# Fitting a nanobody to a charged, loop-rich surface

How does a binder grip a surface where acidic and basic side chains sit among exposed backbone and a few greasy groups? Polar atoms that give up water need new partners, and hydrophobic ones need a close fit. That is the problem posed by this site on a cytidyltransferase-like domain-containing protein.

Target sequence: MADAKKSRKRKRVGITAGAFDLCHAGHFLMFDEARRACDYLIVCLQEDPSRDRPEKNKPVMTLAERMIILRGIKYIDEIVPYKTERDLYNILRTRKPDIRIIGADWRGKLFTGHDLPIKMHYNSRSHNYSSSALRERVWKEENAKRTKSKKSRRSK

Starting nanobody: QVQLVESGGGSVQAGGSLRLSCVASGDTFSIKVMGWFRQAPGKEREGVAALLTESGSPYYADSVKGRFTVSLDNAKNTVYLQMNSLKPEDTALYYCAAGKNSDGVTLSAKEWDYWGQGTQVTVSA

Computed backbone of the complex, before any changes:
Amino acid sequence: MADAKKSRKRKRVGITAGAFDLCHAGHFLMFDEARRACDYLIVCLQEDPSRDRPEKNKPVMTLAERMIILRGIKYIDEIVPYKTERDLYNILRTRKPDIRIIGADWRGKLFTGHDLPIKMHYNSRSHNYSSSALRERVWKEENAKRTKSKKSRRSK
Amino acid sequence: QVQLVESGGGSVQAGGSLRLSCVASGDTFSIKVMGWFRQAPGKEREGVAALLTESGSPYYADSVKGRFTVSLDNAKNTVYLQMNSLKPEDTALYYCAAGKNSDGVTLSAKEWDYWGQGTQVTVSA
């Protein structure tokens, strides 16, 4: 009963959005920072960022695969999939989070929901993990294996 | 190729109102942001207001917030700037601009792809 009184304080709801493809260490660092800025973290999961931003990669992992992975992450309280920037805008308007978490590289840029009365938290960029870097590392290791296989065939 | 055609400029006394229109034509399917810049004599071109076309999110320079309203009619590819409570310092050549960047853009003129010829707004004391 005493614990119920302590929990009467309203939970601060945080929201962050992204594709979260090839979930890596950088994503976990970002979720940890986001969860420190709020008491309940909603992750808006973008189905395909290349739909609205053609230069962006289409996700390697399916939406279903990314949903399964994100559900296993202790920092995340709710996952809301979305398709378009308009969908994201509507989620922000209806959910009315107390804080929006976005990458520091978006500071000073025009982005969906910038006009909404939502406090901003710009995540730090203290690491070099990225989906692009991970893709490159995988490609290099696979290429090296193919080169070794070719040399082995020639010697035989 | 995108063409932008502004209209609605003119002269008005301080405290008055004007509404600017900008019609986009051509390859408009790629336009991701539309907005307004202005340039006063002897000054740099500055961003005034903008809209993300997909989400409808508006942006305003601090100097015009609360006085100016940007809006978009997607069906007509037309962006509007409602200017209220005009001041002499709002006197400038107003440019419509559009961008096809799929990544975030700033209110820096360098980052915008298409420009109108401008429409003059003059606010007398």
């Amino acid at each position: 009963m005493a614990d119920a009184k302590k929990s009467r304080k309203r939970k601060r709801v945080g929201i962050t959005a992204g594709a979260f493809d090839l979930c890596h260490a950088g994503h976990f660092l970002m979720f940890d920072e986001a969860r420190r800025a709020c008491d309940y973290l909603i992750v808006c999961l973008q189905e395909d960022p290349s739909r609205d931003r053609p230069e962006k990669n289409k996700p390697v992992m399916t939406l279903a695969e990314r949903m399964i992975i994100l559900r296993g992450i202790k920092y995340i309280d709710e996952i809301v999939p979305y398709k378009t920037e308009r969908d994201l805008y509507n989620i922000l308007r209806t959910r009315k989070p107390d804080i929006r978490i976005i990458g520091a590289d978006w500071r000073g840029k025009l982005f969906t929901g910038h006009d909404l009365p939502i406090k901003m938290h710009y995540n730090s960029r203290s690491h070099n993990y990225s989906s692009s870097a991970l893709r490159e590392r995988v490609w290099k290791e696979e290429n090296a294996k193919r080169t070794k296989s070719k040399k082995s065939r020639r010697s035989k | 190729q995108v063409q932008l055609v502004e209209s609605g400029g003119g002269s008005v006394q301080a405290g008055g109102s004007l509404r600017l229109s900008c019609v986009a034509s051509g390859d408009t399917f790629s336009i991701k942001v539309m907005g307004w810049f202005r340039q006063a004599p002897g000054k740099e071109r500055e961003g005034v207001a903008a809209l993300l076309t997909e989400s409808g999110s508006p942006y305003y320079a601090d100097s015009v917030k609360g006085r100016f309203t940007v809006s978009l009619d997607n069906a007509k590819n037309t962006v509007y700037l409602q200017m209220n409570s005009l001041k002499p310092e709002d006197t400038a050549l107003y440019y419509c601009a559009a961008g096809k960047n799929s990544d975030g853009v700033t209110l820096s003129a360098k980052e915008w792809d298409y420009w109108g010829q401008g429409t003059q707004v003059t606010v007398s004391a």

All structures here are computed, and each effect on binding is a judgment drawn from the predicted interface, not a measurement. Numbering runs sequentially along each chain rather than following an antibody scheme.

The nanobody begins with its CDR2 and CDR3 binding loops against the target's stretch from Lys109 to Asp115 and nearby charged residues. Each candidate is compared with the reference, the best design up to that point.

## Around the target's Lys109–Asp115 loop

What happens with V105N/T106R in CDR3?

Prediction: The candidate ranks far worse, with no reliable placement on the target. In the reference, binder Val105 rests against target Leu110 and shares a backbone hydrogen bond with it, while binder Thr106 meets target Lys109. Losing a greasy contact or bringing positive charges together could be responsible, but the swaps are not separated.

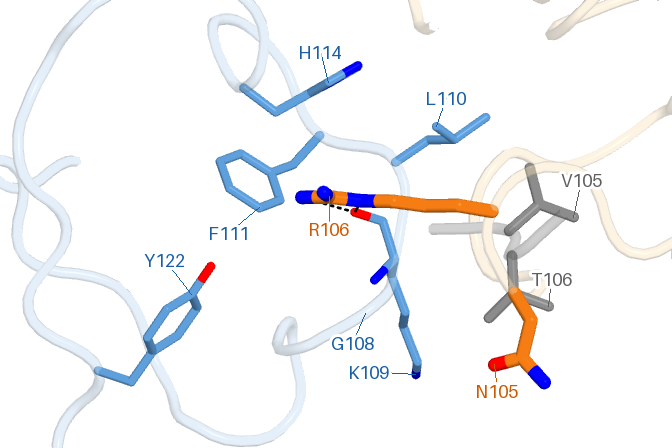
V105N/T106R near target Lys109 and Leu110, with old side chains gray, new ones orange and target residues blue. In every panel, a dashed line is a polar contact in that particular model; the discussion ignores those that don't recur across predictions.

How does K32Y/P58V fare, spanning CDR1 and CDR2?

Prediction: It comes out ahead and becomes the reference. Binder Lys32 only grazes target Asp52, whereas the tyrosine lies against target Arg53, a suitable partner for an aromatic ring. Binder Pro58 touches target Asp115; valine, which has the backbone NH that proline lacks, makes a backbone hydrogen bond to it. Either swap, or both, may supply the gain.

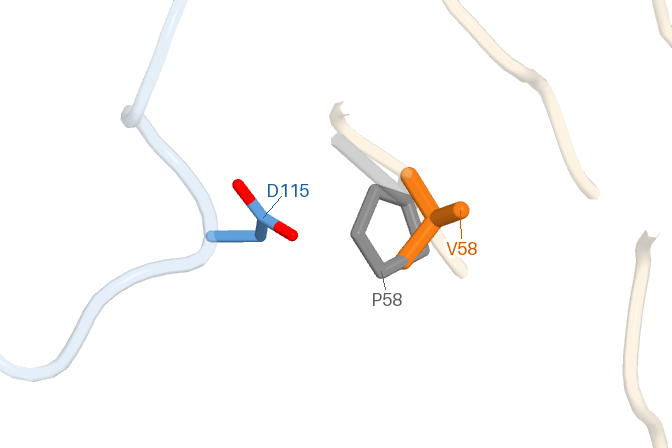
P58V beside target Asp115.

What does S57F do in CDR2?

Prediction: It falls far behind, and the binding arrangement becomes uncertain. Binder Ser57 hydrogen-bonds to target Asp115 and the backbone of target Gly113. Phenylalanine has no hydroxyl for these bonds and probably needs too much room.

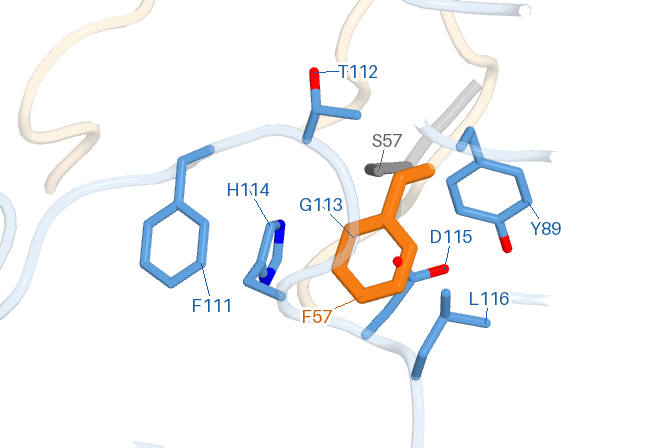
S57F laid onto the earlier pose, near target Gly113 and Asp115.

And S57R, at the same position?

Prediction: Arginine ranks far worse, with no dependable pose. It could in principle pair with target Asp115, but its long side chain seems unable to reproduce the serine's short-range bonds.

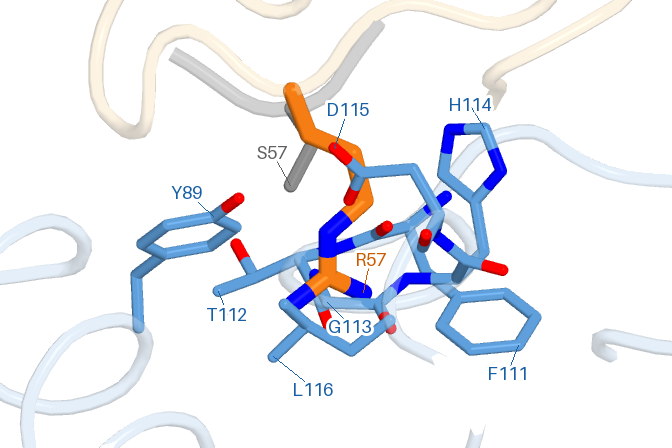
S57R laid onto the earlier pose, among target Tyr89, Gly113 and Asp115.

What about G104Y in CDR3?

Prediction: This candidate trails by a wide margin and cannot be placed with confidence. Binder Gly104 only brushes target Trp106, Lys109 and Leu110. A ring here may crowd them, or the loop may need glycine's backbone freedom.

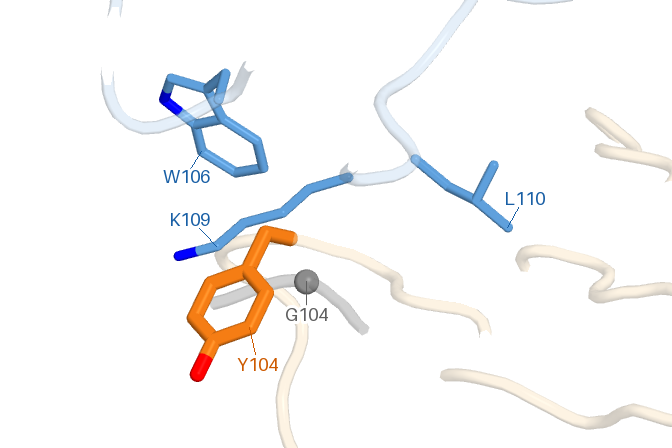
G104Y with target Trp106, Lys109 and Leu110.

Where does S57E/S102K, in CDR2 and CDR3, land?

Prediction: Far behind, without a trustworthy pose. Glutamate replaces binder Ser57 beside the target's acidic Asp115. Lysine replaces binder Ser102, which hydrogen-bonds to target Arg53 and Glu55. Each could bring like charges together, though their separate costs are unknown.

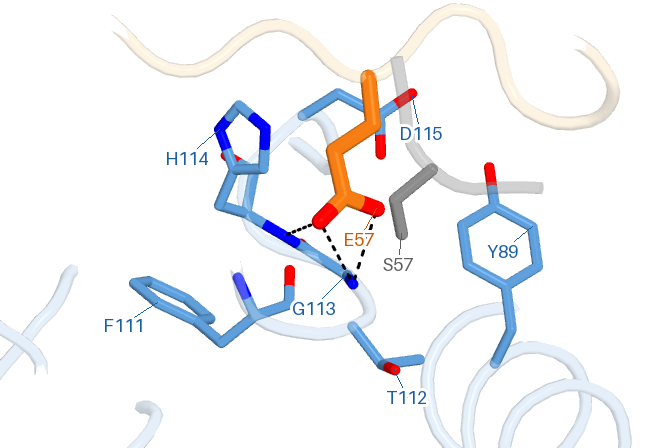
S57E near target Gly113 and Asp115.

How does the smaller CDR3 swap G104S do?

Prediction: It ranks far worse. The serine only skims target Lys109, and nearby contacts shift: binder Ser102 loses its hydrogen bond to target Glu55, while binder Asp103 gains a salt bridge to target Arg53. Such a cost from so small a side chain suggests that the loop's shape depends on glycine.

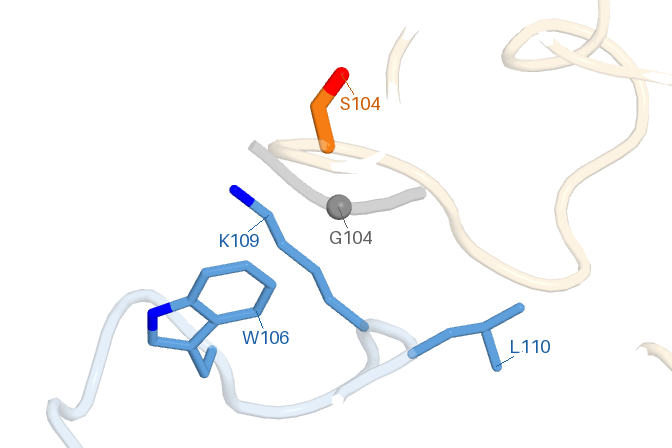
G104S with target Trp106, Lys109 and Leu110.

What comes of S57D/G104F, one swap in each of those loops?

Prediction: The pair comes out far behind, its placement unresolved. Aspartate puts negative charge where binder Ser57 bonds to target Asp115, and phenylalanine adds bulk where binder Gly104 approaches target Leu110. Both positions have already proved sensitive, so neither can be singled out.

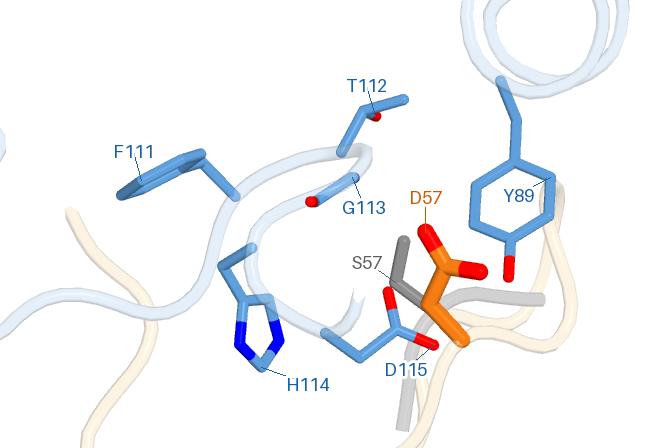
S57D laid onto the earlier pose, near target Gly113 and Asp115.

What is the effect of Y59M in CDR2?

Prediction: Methionine ranks better and is carried forward. It keeps the tyrosine's contacts with target Leu110 and His114 and also reaches target Lys109. Binder Val58 gains a backbone hydrogen bond to target His114, although CDR3 gives up some contacts. A flexible hydrophobic chain may let CDR2 settle more closely than the rigid ring does.

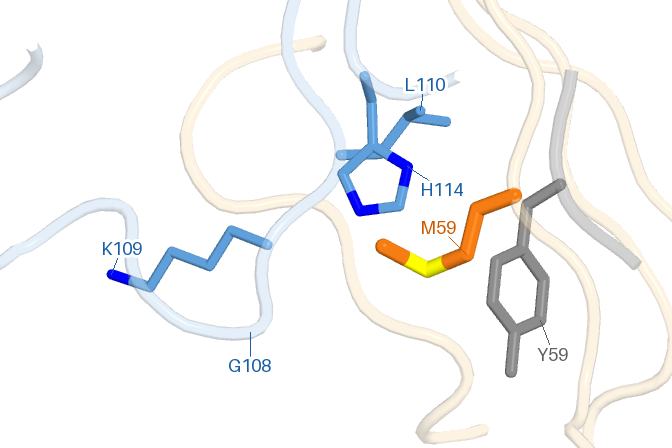
Y59M against target Lys109, Leu110 and His114.

What about V58Y next door?

Prediction: The candidate comes out ahead, making it the new reference. Like valine, tyrosine touches target Asp115 and makes backbone hydrogen bonds to target His114 and Asp115, so its own contacts do not explain the gain. Small shifts elsewhere may contribute: binder Ser55 gains a hydrogen bond to target Thr112, though binder Met59 loses touch with target Lys109.

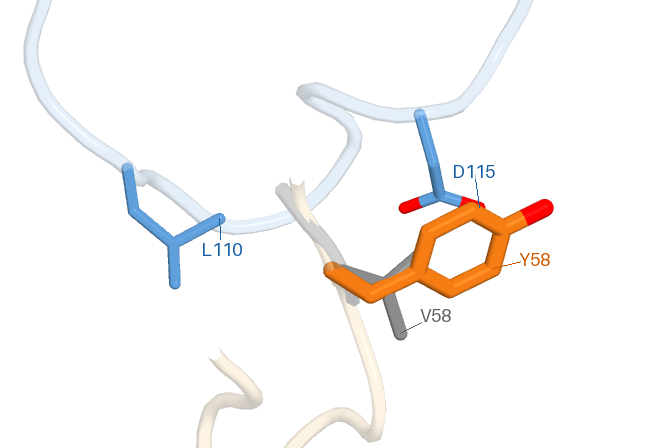
V58Y with target Leu110 and Asp115.

## The basic patch at target Arg53 and Lys56

What follows from reversing a CDR3 charge with D103R?

Prediction: The ranking is essentially level, and the reference stays. Binder Asp103 forms salt bridges with target Arg53 and Lys56; arginine loses them and sits near the like charge of Lys56. The contacts do not explain this tolerance, though salt bridges exposed to water often contribute little.

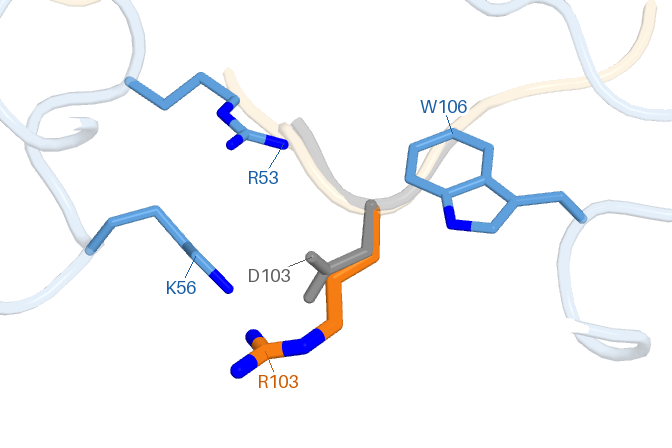
D103R near target Arg53 and Lys56.

## CDR2 between the target's helix and loop

How does S55R fare?

Prediction: It ranks far worse. Binder Ser55 nestles against target Glu85 and Thr112, hydrogen-bonding to Thr112 and, through its backbone, to target Arg86. Arginine keeps only the Glu85 contact and approaches the positive charge of target Arg53, which binder Tyr32 no longer touches. Both size and charge may count against it.

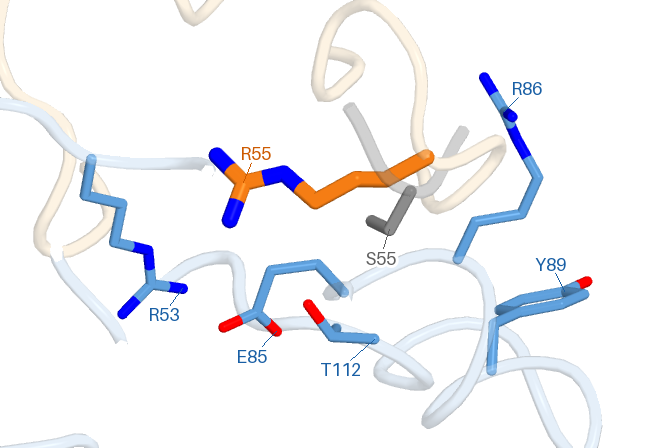
S55R among target Arg53, Glu85, Arg86 and Thr112.

And the neighboring swap, G56D?

Prediction: This one comes out behind. Binder Gly56 has only glancing contact with target Arg86, and aspartate forms a salt bridge with it. The new bridge does not account for the decline; perhaps shedding water or losing glycine's flexibility costs more than it returns.

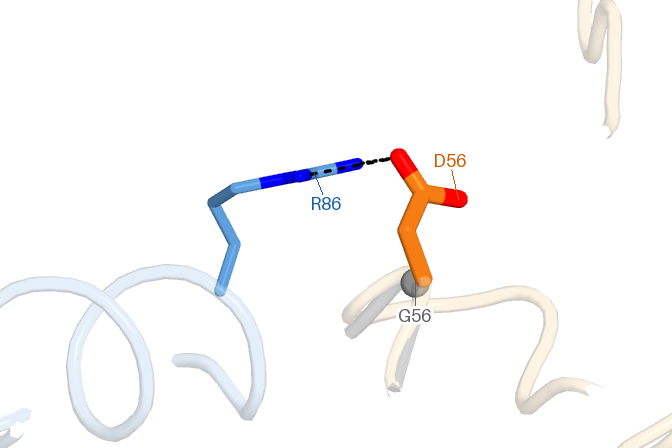
G56D beside target Arg86.

What does a branched side chain do, in S57I?

Prediction: Isoleucine ranks far worse and leaves the pose in doubt. Binder Ser57 now also touches target Thr112 while bonding to target Gly113 and Asp115. With aromatic, charged and aliphatic replacements all behind, a small hydroxyl seems to be what this spot accepts.

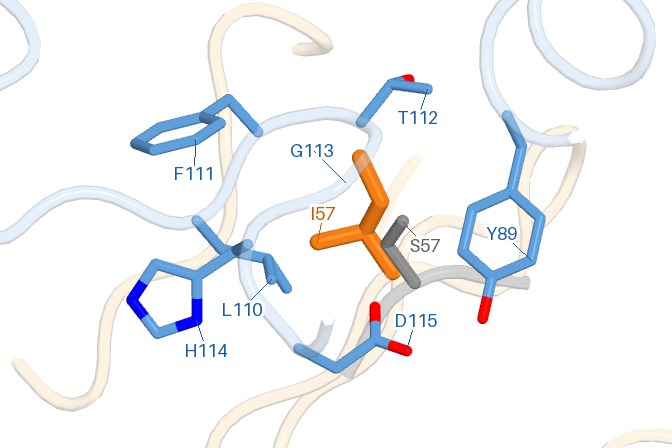
S57I laid onto the earlier pose, near target Thr112, Gly113 and Asp115.

Where does L52M, earlier in CDR2, rank?

Prediction: Behind the reference. Methionine retains the leucine's contacts with target Leu110 and Phe111 and adds target Thr112, but binder Ser55 loses its backbone hydrogen bond to target Arg86. The longer chain may nudge CDR2 out of position.

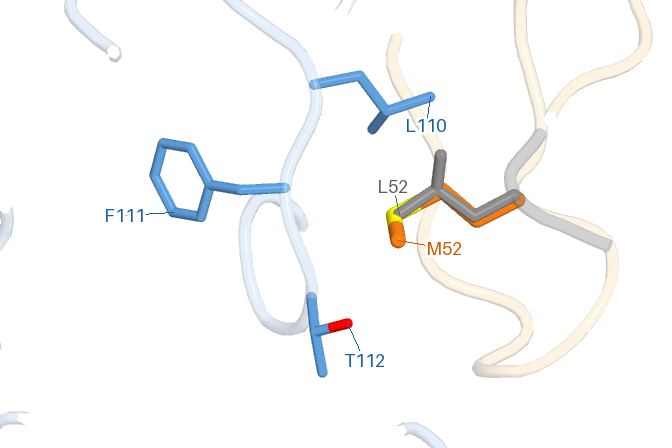
L52M against target Leu110, Phe111 and Thr112.

What happens with E54D/S55D in the same loop?

Prediction: The candidate falls far behind, with no credible pose. Binder Glu54 already sits by target Asp52 and Glu85, and replacing binder Ser55 adds more negative charge there while removing the hydroxyl near target Thr112. Repulsion is plausible, but the blame cannot be divided between the swaps.

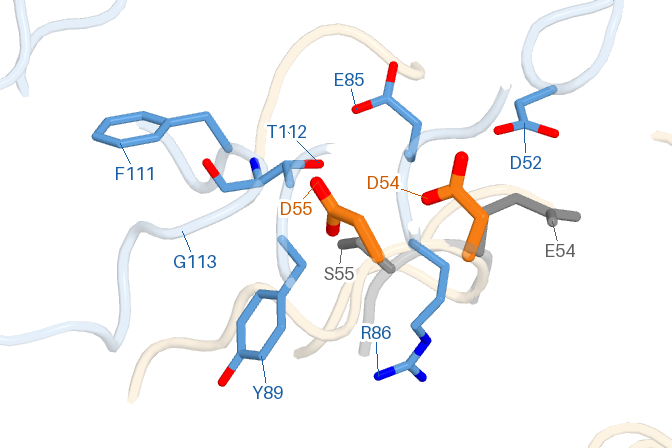
E54D/S55D laid onto the earlier pose, near target Asp52, Glu85 and Thr112.

## The whole interface

The best design carries K32Y/P58Y/Y59M relative to the start. It ranks far better than the starting nanobody, and its interface is predicted with confidence.

Final sequence: QVQLVESGGGSVQAGGSLRLSCVASGDTFSIYVMGWFRQAPGKEREGVAALLTESGSYMYADSVKGRFTVSLDNAKNTVYLQMNSLKPEDTALYYCAAGKNSDGVTLSAKEWDYWGQGTQVTVSA

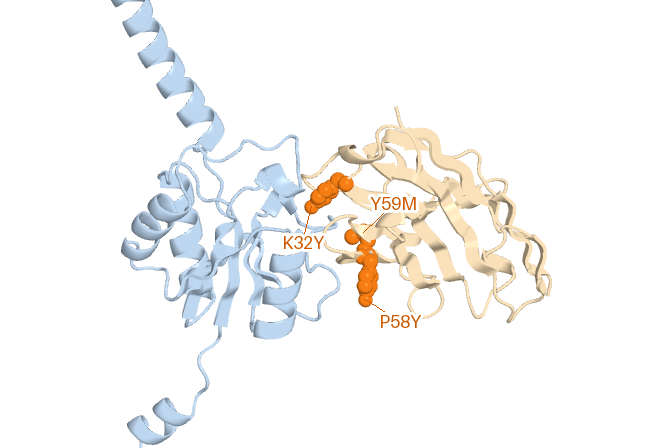
The final complex, with the target pale blue, the binder pale orange and the changed side chains as orange spheres.

What does this target want from a binder? The predictions favor a close fit between CDR2 and the target's Leu110–Asp115 stretch. On the binder, that means small hydroxyls at Ser55 and Ser57, leucine at 52 and a flexible hydrophobic methionine at 59. Position 58 bonds through its backbone and does best with tyrosine among the residues tried. Tyr32 meets target Arg53, though its benefit is never isolated. In CDR3, the predictions favor keeping Gly104 and, less certainly, Ser102, Val105 and Thr106, while position 103 tolerates either charge.

They disfavor bulk or charge at binder positions 55 and 57, and replacing Gly56 or Gly104. An extra salt bridge or contact does not by itself mean stronger predicted binding on this surface.